# Shaping a nanobody against shikimate kinase

The target was bacterial shikimate kinase, an enzyme of the pathway that supplies aromatic amino acids. Its binding site spanned several helices and loops, mixing charged side chains with hydrophobic patches.

Target sequence: MKNIILTGFMGTGKSSVGRRLARELNLKFIDTDDLIEKEAGIPIAQIFSQFGEAYFRRLESKVVNKISSDTDVVISTGGGAIVNPENLEALKKSGIVICLTASIDAILIRIGEGDERPLVSQGDKREVISNLLQVREPFYKKADFIIDTTTKTVGEVVKEIKKIVS

Starting nanobody: QVQLVESGGGVVQPGRSLRLSCAASGFISILYLMGWYRQAPGKQRELVASIRVINGKTYYADSVKGRFTISRDNSKNTMYLQMNSLKPEDTAVYYCAKIVVIFKGGLNVVWGQGTQVTVSS

The two are predicted to dock like this:
């Protein structure tokens, strides 16, 4: 049975859309970042600082492979998960991969000043995010579908996904 | 675990040049940016220049454009900042940085220890 996989950059609404979609379809919602933290026993920030990125990426691939054998699940992945072609292939075999996108302005508003250290000016933050998005764009284009969430409500995005997966 | 070690700072006269180096240990993903930030006393830390790991595309703050050049030696995992025509307003601690996105909504930066650059007559 098909899974529904949501991926994309931070601030595109993956969690909000994923949770509501799962509720409306009477499916489970799973966030791979939560599974990674559960597997490691520590927050992802601490995984990076203590063990480094190569370790994080191996753990991410382990989690992706494990969840890809499930059925009837709405899955939210980190935006870097599908950069590994083996992860993308596993996810596509298990279901439909949908990338949620948004404009840089929408992303900036949605992430706000949150958990980040305020050592980066708002202009610097915009420039950094623009560059990170451009680096990721070719990989996001490999998803089965792309939905721009910039001007859409969570409900509108959920309706659009329901049409895709029906 | 990635560690970043800066070198090459010092005291120079206006109009002179310095070259900063940043040695990175460990794996650096193609998804990241590497960059230089600086912090003058009493001021907010600011991005000076960045370079995309994947393809070497660069960015420069307007205040340094045309004077500073960021580059990377992939074989040595080392990043450089060539600083020409230095001005007193370039006086700051310069930090090497790896810019990482963490998927719980955070933009994370891994910092080096910093190296002092002082431009004075």
């Amino acid at each position: 049975m098909k899974n529904i996989i949501l991926t994309g950059f931070m601030g595109t609404g993956k969690s909000s859309v994923g949770r509501r979609l799962a509720r409306e379809l009477n499916l489970k919602f799973i966030d791979t970042d939560d599974l990674i933290e559960k597997e490691a026993g520590i927050p992802i920030a601490q995984i990076f600082s203590q063990f480094g990125e190569a370790y994080f990426r191996r753990l991410e691939s382990k989690v992706v492979n494990k969840i890809s054998s499930d059925t009837d699940v709405v899955i939210s992945t980190g935006g870097g998960a599908i950069v590994n072609p083996e992860n993308l292939e596993a996810l596509k075999k298990s279901g439909i991969v949908i990338c949620l996108t948004a404009s840089i302005d929408a992303i900036l508003i949605r992430i706000g000043e949150g958990d980040e250290r305020p050592l980066v000016s708002q202009g610097d933050k915009r420039e950094v995010i623009s560059n990170l998005l451009q680096v990721r764009e070719p990989f996001y284009k490999k998803a089965d579908f792309i939905i721009d969430t910039t001007t859409k409500t969570v409900g509108e995005v959920v309706k659009e996904i329901k049409k895709i997966v029906s | 675990q990635v560690q970043l070690v800066e070198s090459g700072g010092g005291v120079v006269q206006p109009g002179r040049s310095l070259r900063l180096s940043c040695a990175a240990s460990g794996f650096i993903s193609i998804l990241y940016l590497m960059g230089w930030y600086r912090q003058a006393p009493g001021k907010q830390r600011e991005l000076v220049a960045s370079i995309r790991v994947i393809n070497g595309k660069t960015y420069y703050a307007d205040s340094v454009k045309g004077r500073f050049t960021i580059s990377r030696d992939n074989s040595k995992n080392t990043m450089y900042l060539q600083m020409n025509s230095l001005k007193p307003e370039d006086t700051a601690v310069y930090y090497c940085a790896k810019i990482v996105v963490i998927f719980k909504g955070g933009l994370n930066v891994v910092w080096g220890q910093g190296t002092q650059v002082t431009v004075s007559s």

All structures and binding effects here were computed, so they are plausible estimates rather than measurements. Each variant was made from the running best and compared with it, and residues are numbered sequentially along each chain.

## CDR1 and its neighbouring loops

The first variant carried Y32N in CDR1, where the tyrosine had rested against target E53 and hydrogen-bonded to it. Predicted binding increased, and this became the running best. N32 kept the hydrogen bond, while binder K98 gained a salt bridge to the same glutamate. The smaller amide may have let CDR3 approach.

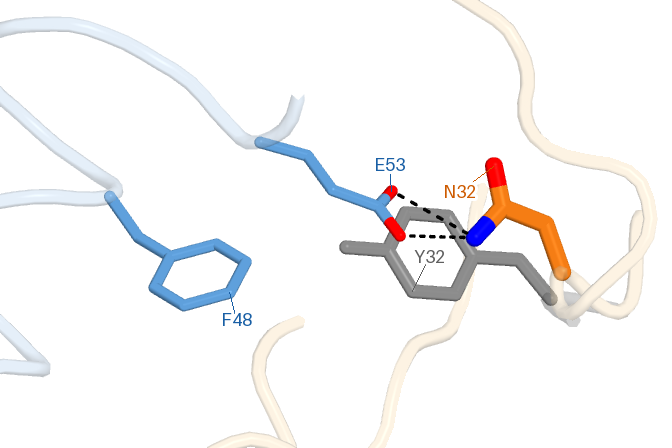
Y32N beside target F48 and E53, with the old side chain gray, the new one orange and target residues blue. Throughout, dashed lines are the polar contacts of just the one model drawn; only those that persist from model to model count as bonds in the text.

I30L and R52L came together. Binder I30 had grazed target V83, V135 and F139, while R52 in CDR2 had hydrogen-bonded to target N131 and Q134. Modelled affinity was badly compromised. L30 only skimmed target V135, and L52 lay against N131 and V135 without hydrogen bonds. Losing those bonds was a plausible cause, though neither swap was tested alone.

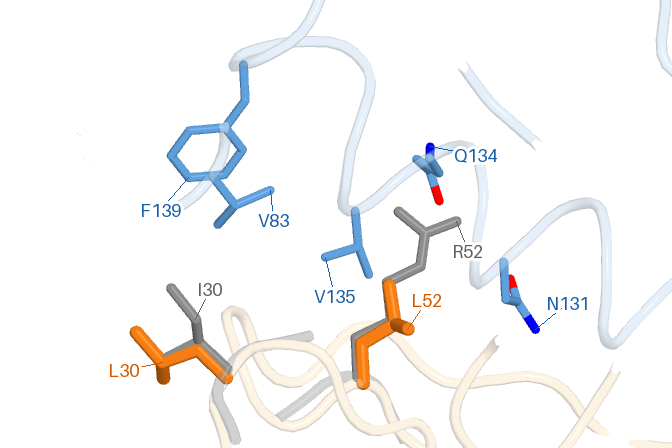
R52L and I30L among target V83, N131, Q134, V135 and F139.

The next variant combined Y59F, G105A and L107R. Binder Y59 had leaned on target E127, while G105 had brushed target M10 and L107 a largely hydrophobic patch around V128. Relative to the running best, the set was predicted to be highly detrimental. No reliable pose emerged, so contacts could not explain the result.

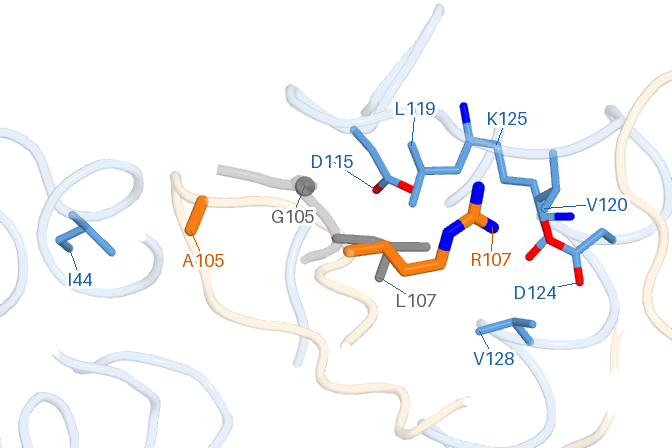
L107R and G105A near target I44, L119, D124 and V128.

L31H, G105S and V109Y followed. Binder L31 had sat against target V83 and R136, G105 had made only glancing contact, and V109 had no steady partner. This sequence was predicted to bind more tightly, and all three swaps were carried forward. H31 hydrogen-bonded to target R57 and R136 while nestling against G80 and V83. Y109 reached target V120, and S105 grazed target A45. Histidine, which can both pack and hydrogen-bond, probably suited its mixed surroundings, but the credit belonged to the set.

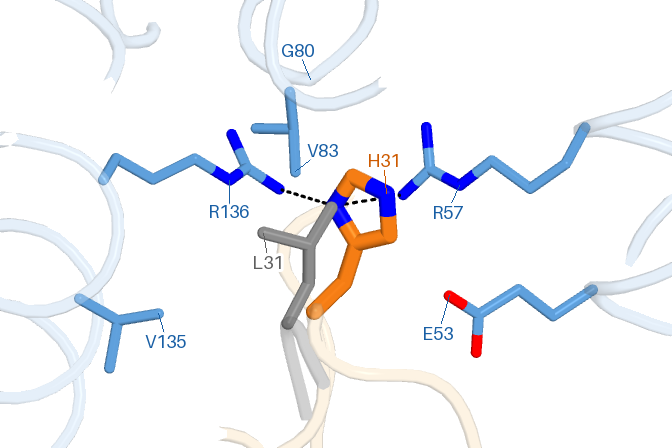
L31H among target R57, G80, V83 and R136.

## CDR3 and the target's acidic residues

I99V shortened a CDR3 side chain that had touched target V128. This swap worsened binding in the prediction. Valine still reached V128, so the contacts offered no clear explanation, although one less carbon may have loosened the fit.

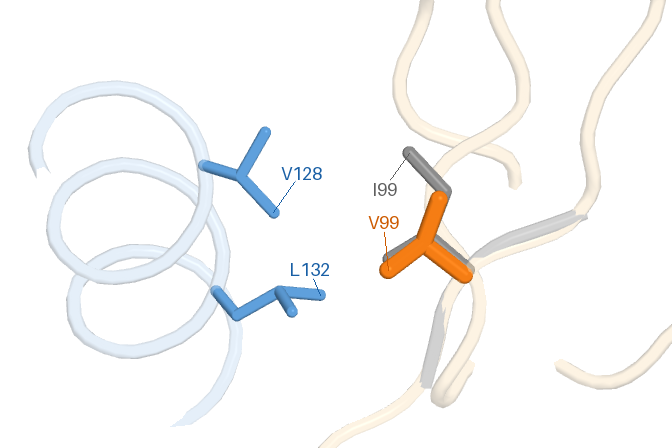
I99V beside target V128 and L132.

I102M and F103G changed adjacent CDR3 residues that had rested on target F48 and D33, respectively. Adding them was expected to make binding tighter, and both joined the running best. M102 covered target A45 as well as F48, while G103 only brushed target M10, D33 and F56. Removing a bulky ring beside an aspartate may have helped the loop settle, though neither swap was isolated.

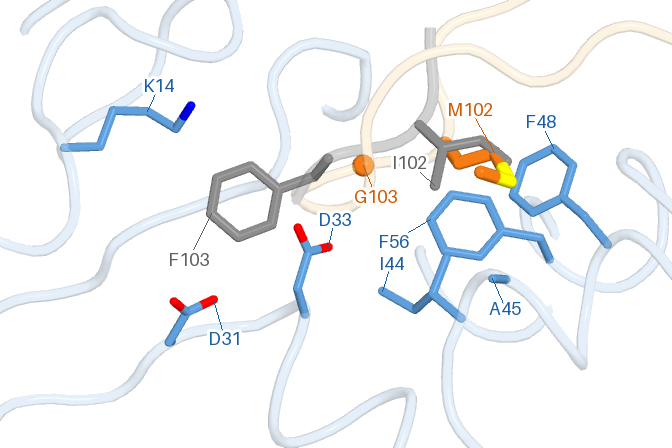
I102M and F103G near target D33, A45, F48 and F56.

G103K then put a long, charged side chain on that lightly touching glycine. Computed binding decreased sharply. K103 formed a salt bridge with target E37 and met D33 and I44, but binder H31 lost its bond to target R136, and V100 left target F48. Making room for lysine seemed to cost more than the salt bridge returned.

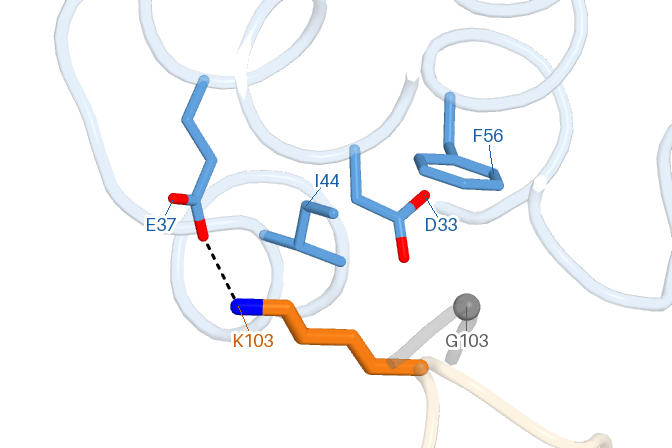
G103K among target D33, E37, I44 and F56.

Back in CDR1, N32R replaced the asparagine that had hydrogen-bonded to target E53. Predicted affinity was severely compromised. R32 made a salt bridge there, but binder F27 lost contact with that glutamate, as did N108 with target F48. Together with the tyrosine result, this suggested that compactness mattered more here than complementary charge.

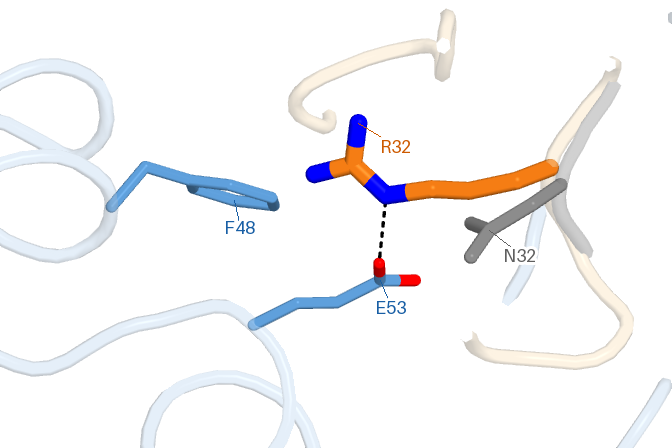
N32R beside target F48 and E53.

N32K, R52Q and N108W spanned all three loops. The old residues had contacted the target at E53, around N131 and Q134, and at F48, respectively. The resulting sequence was modelled as binding far more loosely. K32 formed a salt bridge to target E53, Q52 kept both hydrogen-bond partners, and W108 added target S49. However, binder F27 and S29 both lost hold of E53. A long residue at position 32 may again have disturbed CDR1, though the other swaps could have contributed.

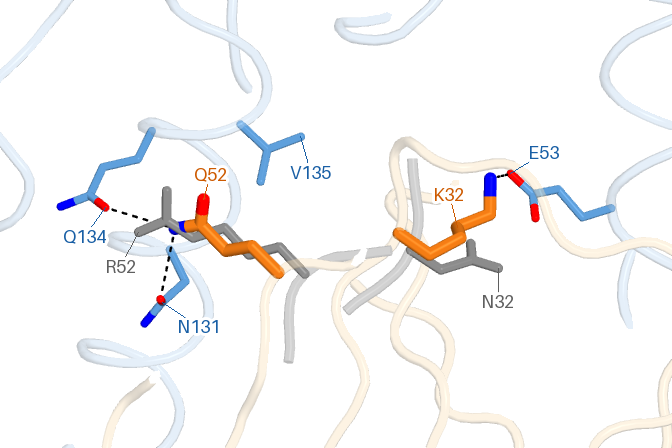
R52Q and N32K with target E53, N131, Q134 and V135.

## The surface around target M10

H31I, V101M and L107W were tried together. Binder H31 had bonded to target R57 and R136, V101 had sat against target F9, M10 and L132, and L107 against target M10, K125 and I129. The trio was predicted to be strongly detrimental relative to the running best. M101 and W107 spread over more of the target, but I31 could not make histidine's hydrogen bonds, and binder S29 lost its bond to target E53. Extra hydrophobic bulk apparently did not compensate for the missing polar contacts.

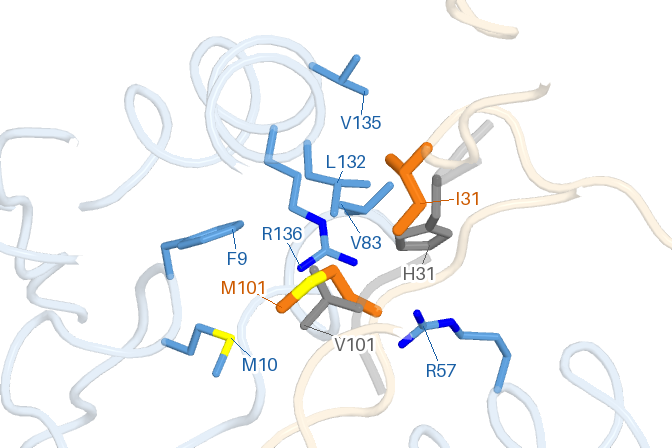
H31I and V101M among target F9, M10, R57, V83 and R136.

V101A, M102G and S105G trimmed CDR3, where V101 had occupied the target's F9 patch, M102 had covered target A45 and F48, and S105 had skimmed target I44 and A45. The trimming left predicted binding about the same and was not kept. A101 retained target F9 and gained a backbone hydrogen bond to R136, while the glycines contributed little contact. That bond may have offset the lost packing.

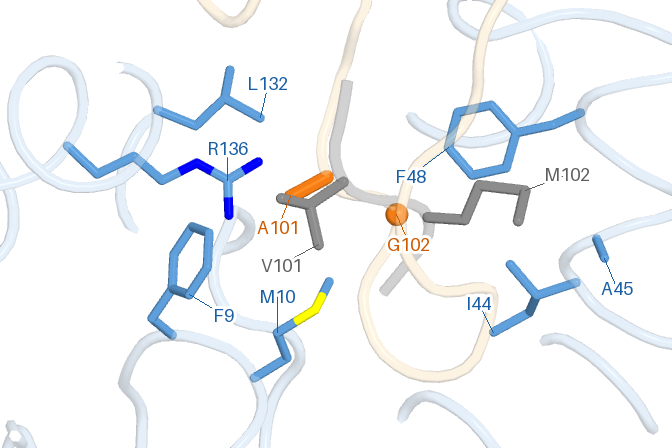
V101A and M102G near target F9, M10, F48 and R136.

G103K returned alongside L107K, replacing the glycine near target D33 and the leucine against target M10, K125 and I129. Adding the pair was expected to make binding much weaker. K103 formed a salt bridge with target D31, but K107 found no stable partner, and binder K104 lost its backbone bond to target D33. Crowding at position 103 and lost hydrophobic contact at 107 were both plausible causes.

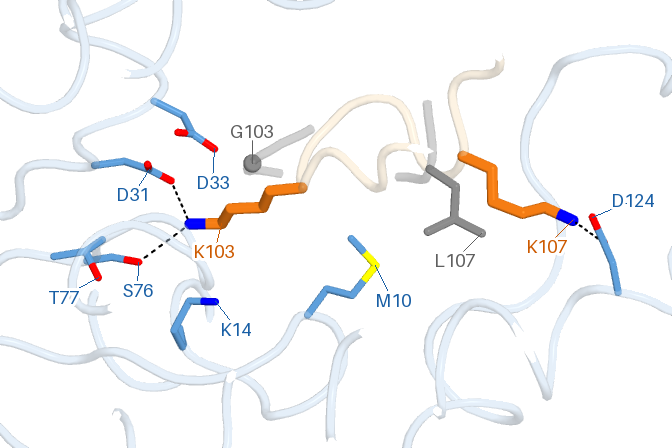
G103K and L107K with target M10, D31, D33 and D124.

## CDR2 and the helix bearing target Q134

R52G and Y59R replaced the arginine bonded to target N131 and Q134 and the tyrosine lying on target E127. There was essentially no change in computed binding, so the running best stayed. The new glycine hardly reached the target, but R59 formed a salt bridge with target E127 and hydrogen bonds to S130 and Q134. One arginine may have stood in for the other along this helix.

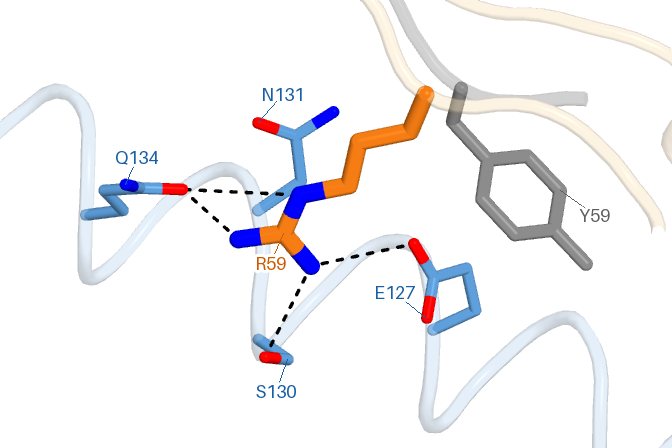
Y59R beside target E127, S130, N131 and Q134.

R52Y changed only that original arginine, which had also leaned on target V135. Predicted affinity fell steeply. Y52 lay along the helix and bonded to the backbone of target L132, but arginine's hydrogen bonds were gone, and binder L33 lost target N131 and L132. The rigid ring may have displaced this neighbour.

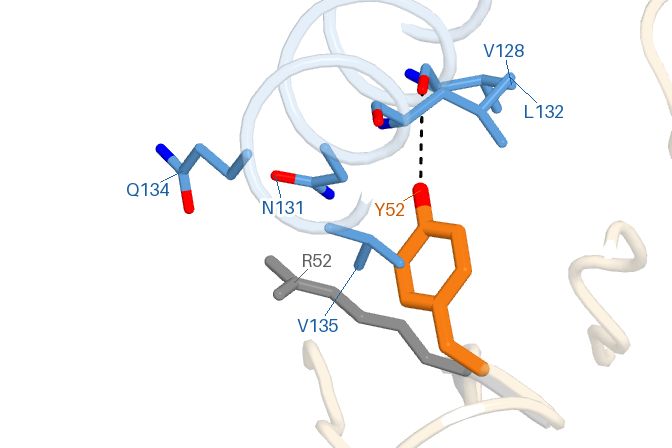
R52Y among target N131, L132, Q134 and V135.

## The CDR3 tip beside target F48

M102S and K104R altered the methionine on target A45 and F48 and the lysine that had formed salt bridges with target D34 and E37. This sequence was predicted to bind about as tightly as the running best and was set aside. S102 retained F48, while R104 kept both bridges and added target D31. Losses elsewhere, including binder H31's bond to target R136, may have cancelled any gain.

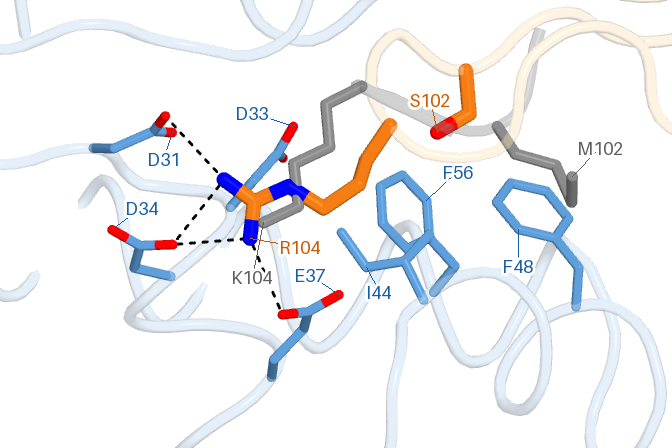
K104R and M102S near target D31, D34, E37 and F48.

M102R, K104G and N108D changed the same two residues plus the asparagine touching target F48. The combination tended to leave modelled binding alone and was not adopted. G104 lost the salt bridges but kept the backbone bond to target D33. R102 lay across target I44, A45 and F48, and D108 stayed on F48. Lysine's charge therefore seemed dispensable, at least in this company.

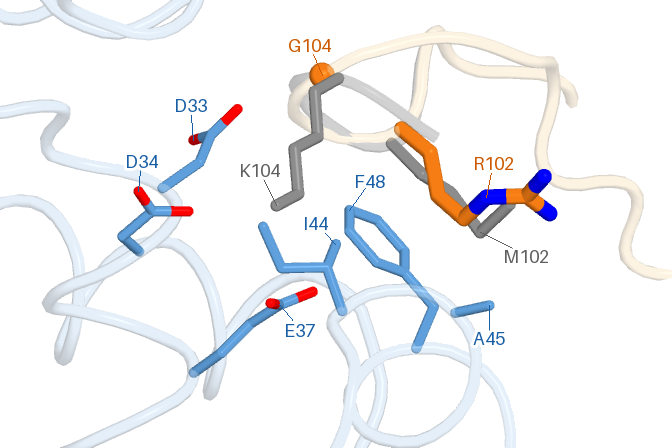
M102R and K104G with target D33, D34, E37, I44 and F48.

M102V, G106L and N108I replaced two residues resting on target F48 and a glycine that had grazed target M10. Adding them was expected to make little difference to binding, and the running best stood. V102 and I108 both held F48, and L106 reached target I44 and A45, while binder K104 traded its bridges to target D34 and E37 for one to D31. The loop appeared to rearrange without net benefit.

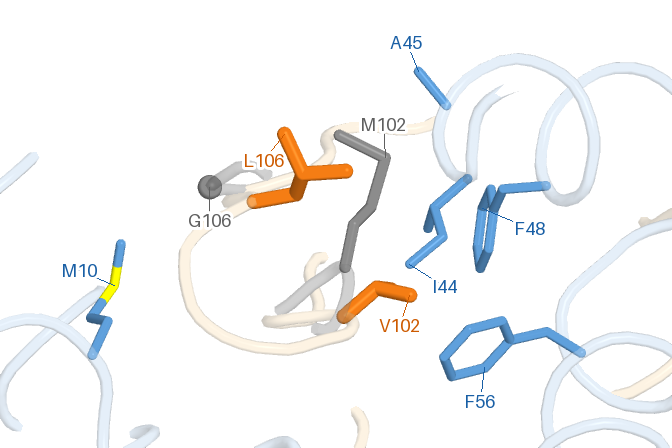
M102V and G106L among target M10, I44, A45, F48 and F56.

M102R was also tried alone, replacing the methionine over target A45 and F48. Predicted binding was about unchanged, and the swap was not kept. Arginine preserved both contacts and added target I44, probably because its hydrocarbon stem could pack much like methionine.

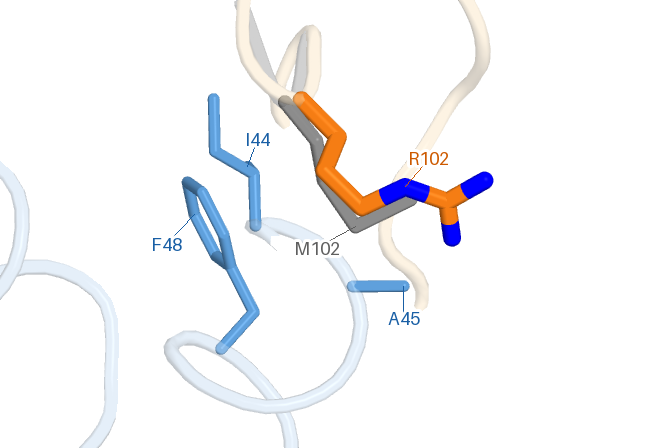
M102R beside target I44, A45 and F48.

## The whole interface

The overall best carried L31H, Y32N, I102M, F103G, G105S and V109Y. It was predicted to bind far better than the start, with a confidently modelled interface.

Its sequence: QVQLVESGGGVVQPGRSLRLSCAASGFISIHNLMGWYRQAPGKQRELVASIRVINGKTYYADSVKGRFTISRDNSKNTMYLQMNSLKPEDTAVYYCAKIVVMGKSGLNYVWGQGTQVTVSS

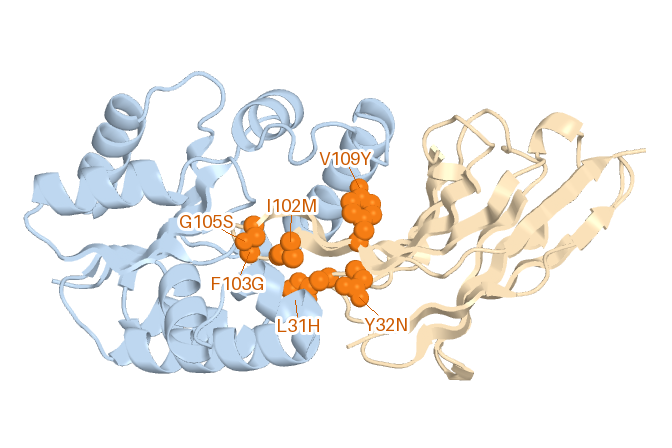
The final complex, with the target pale blue, the binder pale orange and side chains that differ from the start as orange spheres.

In CDR1, the predictions favored a compact polar residue at position 32, facing target E53, and designs with histidine at 31, bonded to target R57 and R136. In CDR2, they favored an arginine reaching the helix around target Q134, either from position 52 or, with glycine there, from 59.

In CDR3, they preferred isoleucine to valine at 99, against target V128, and favored designs with glycine at 103 and leucine at 107. Position 102 accepted varied side chains, and 104 tolerated arginine or glycine in the combinations tried. They argued against long basic residues at 32, lysine at 103 and tyrosine at 52, where new contacts came at the expense of existing ones.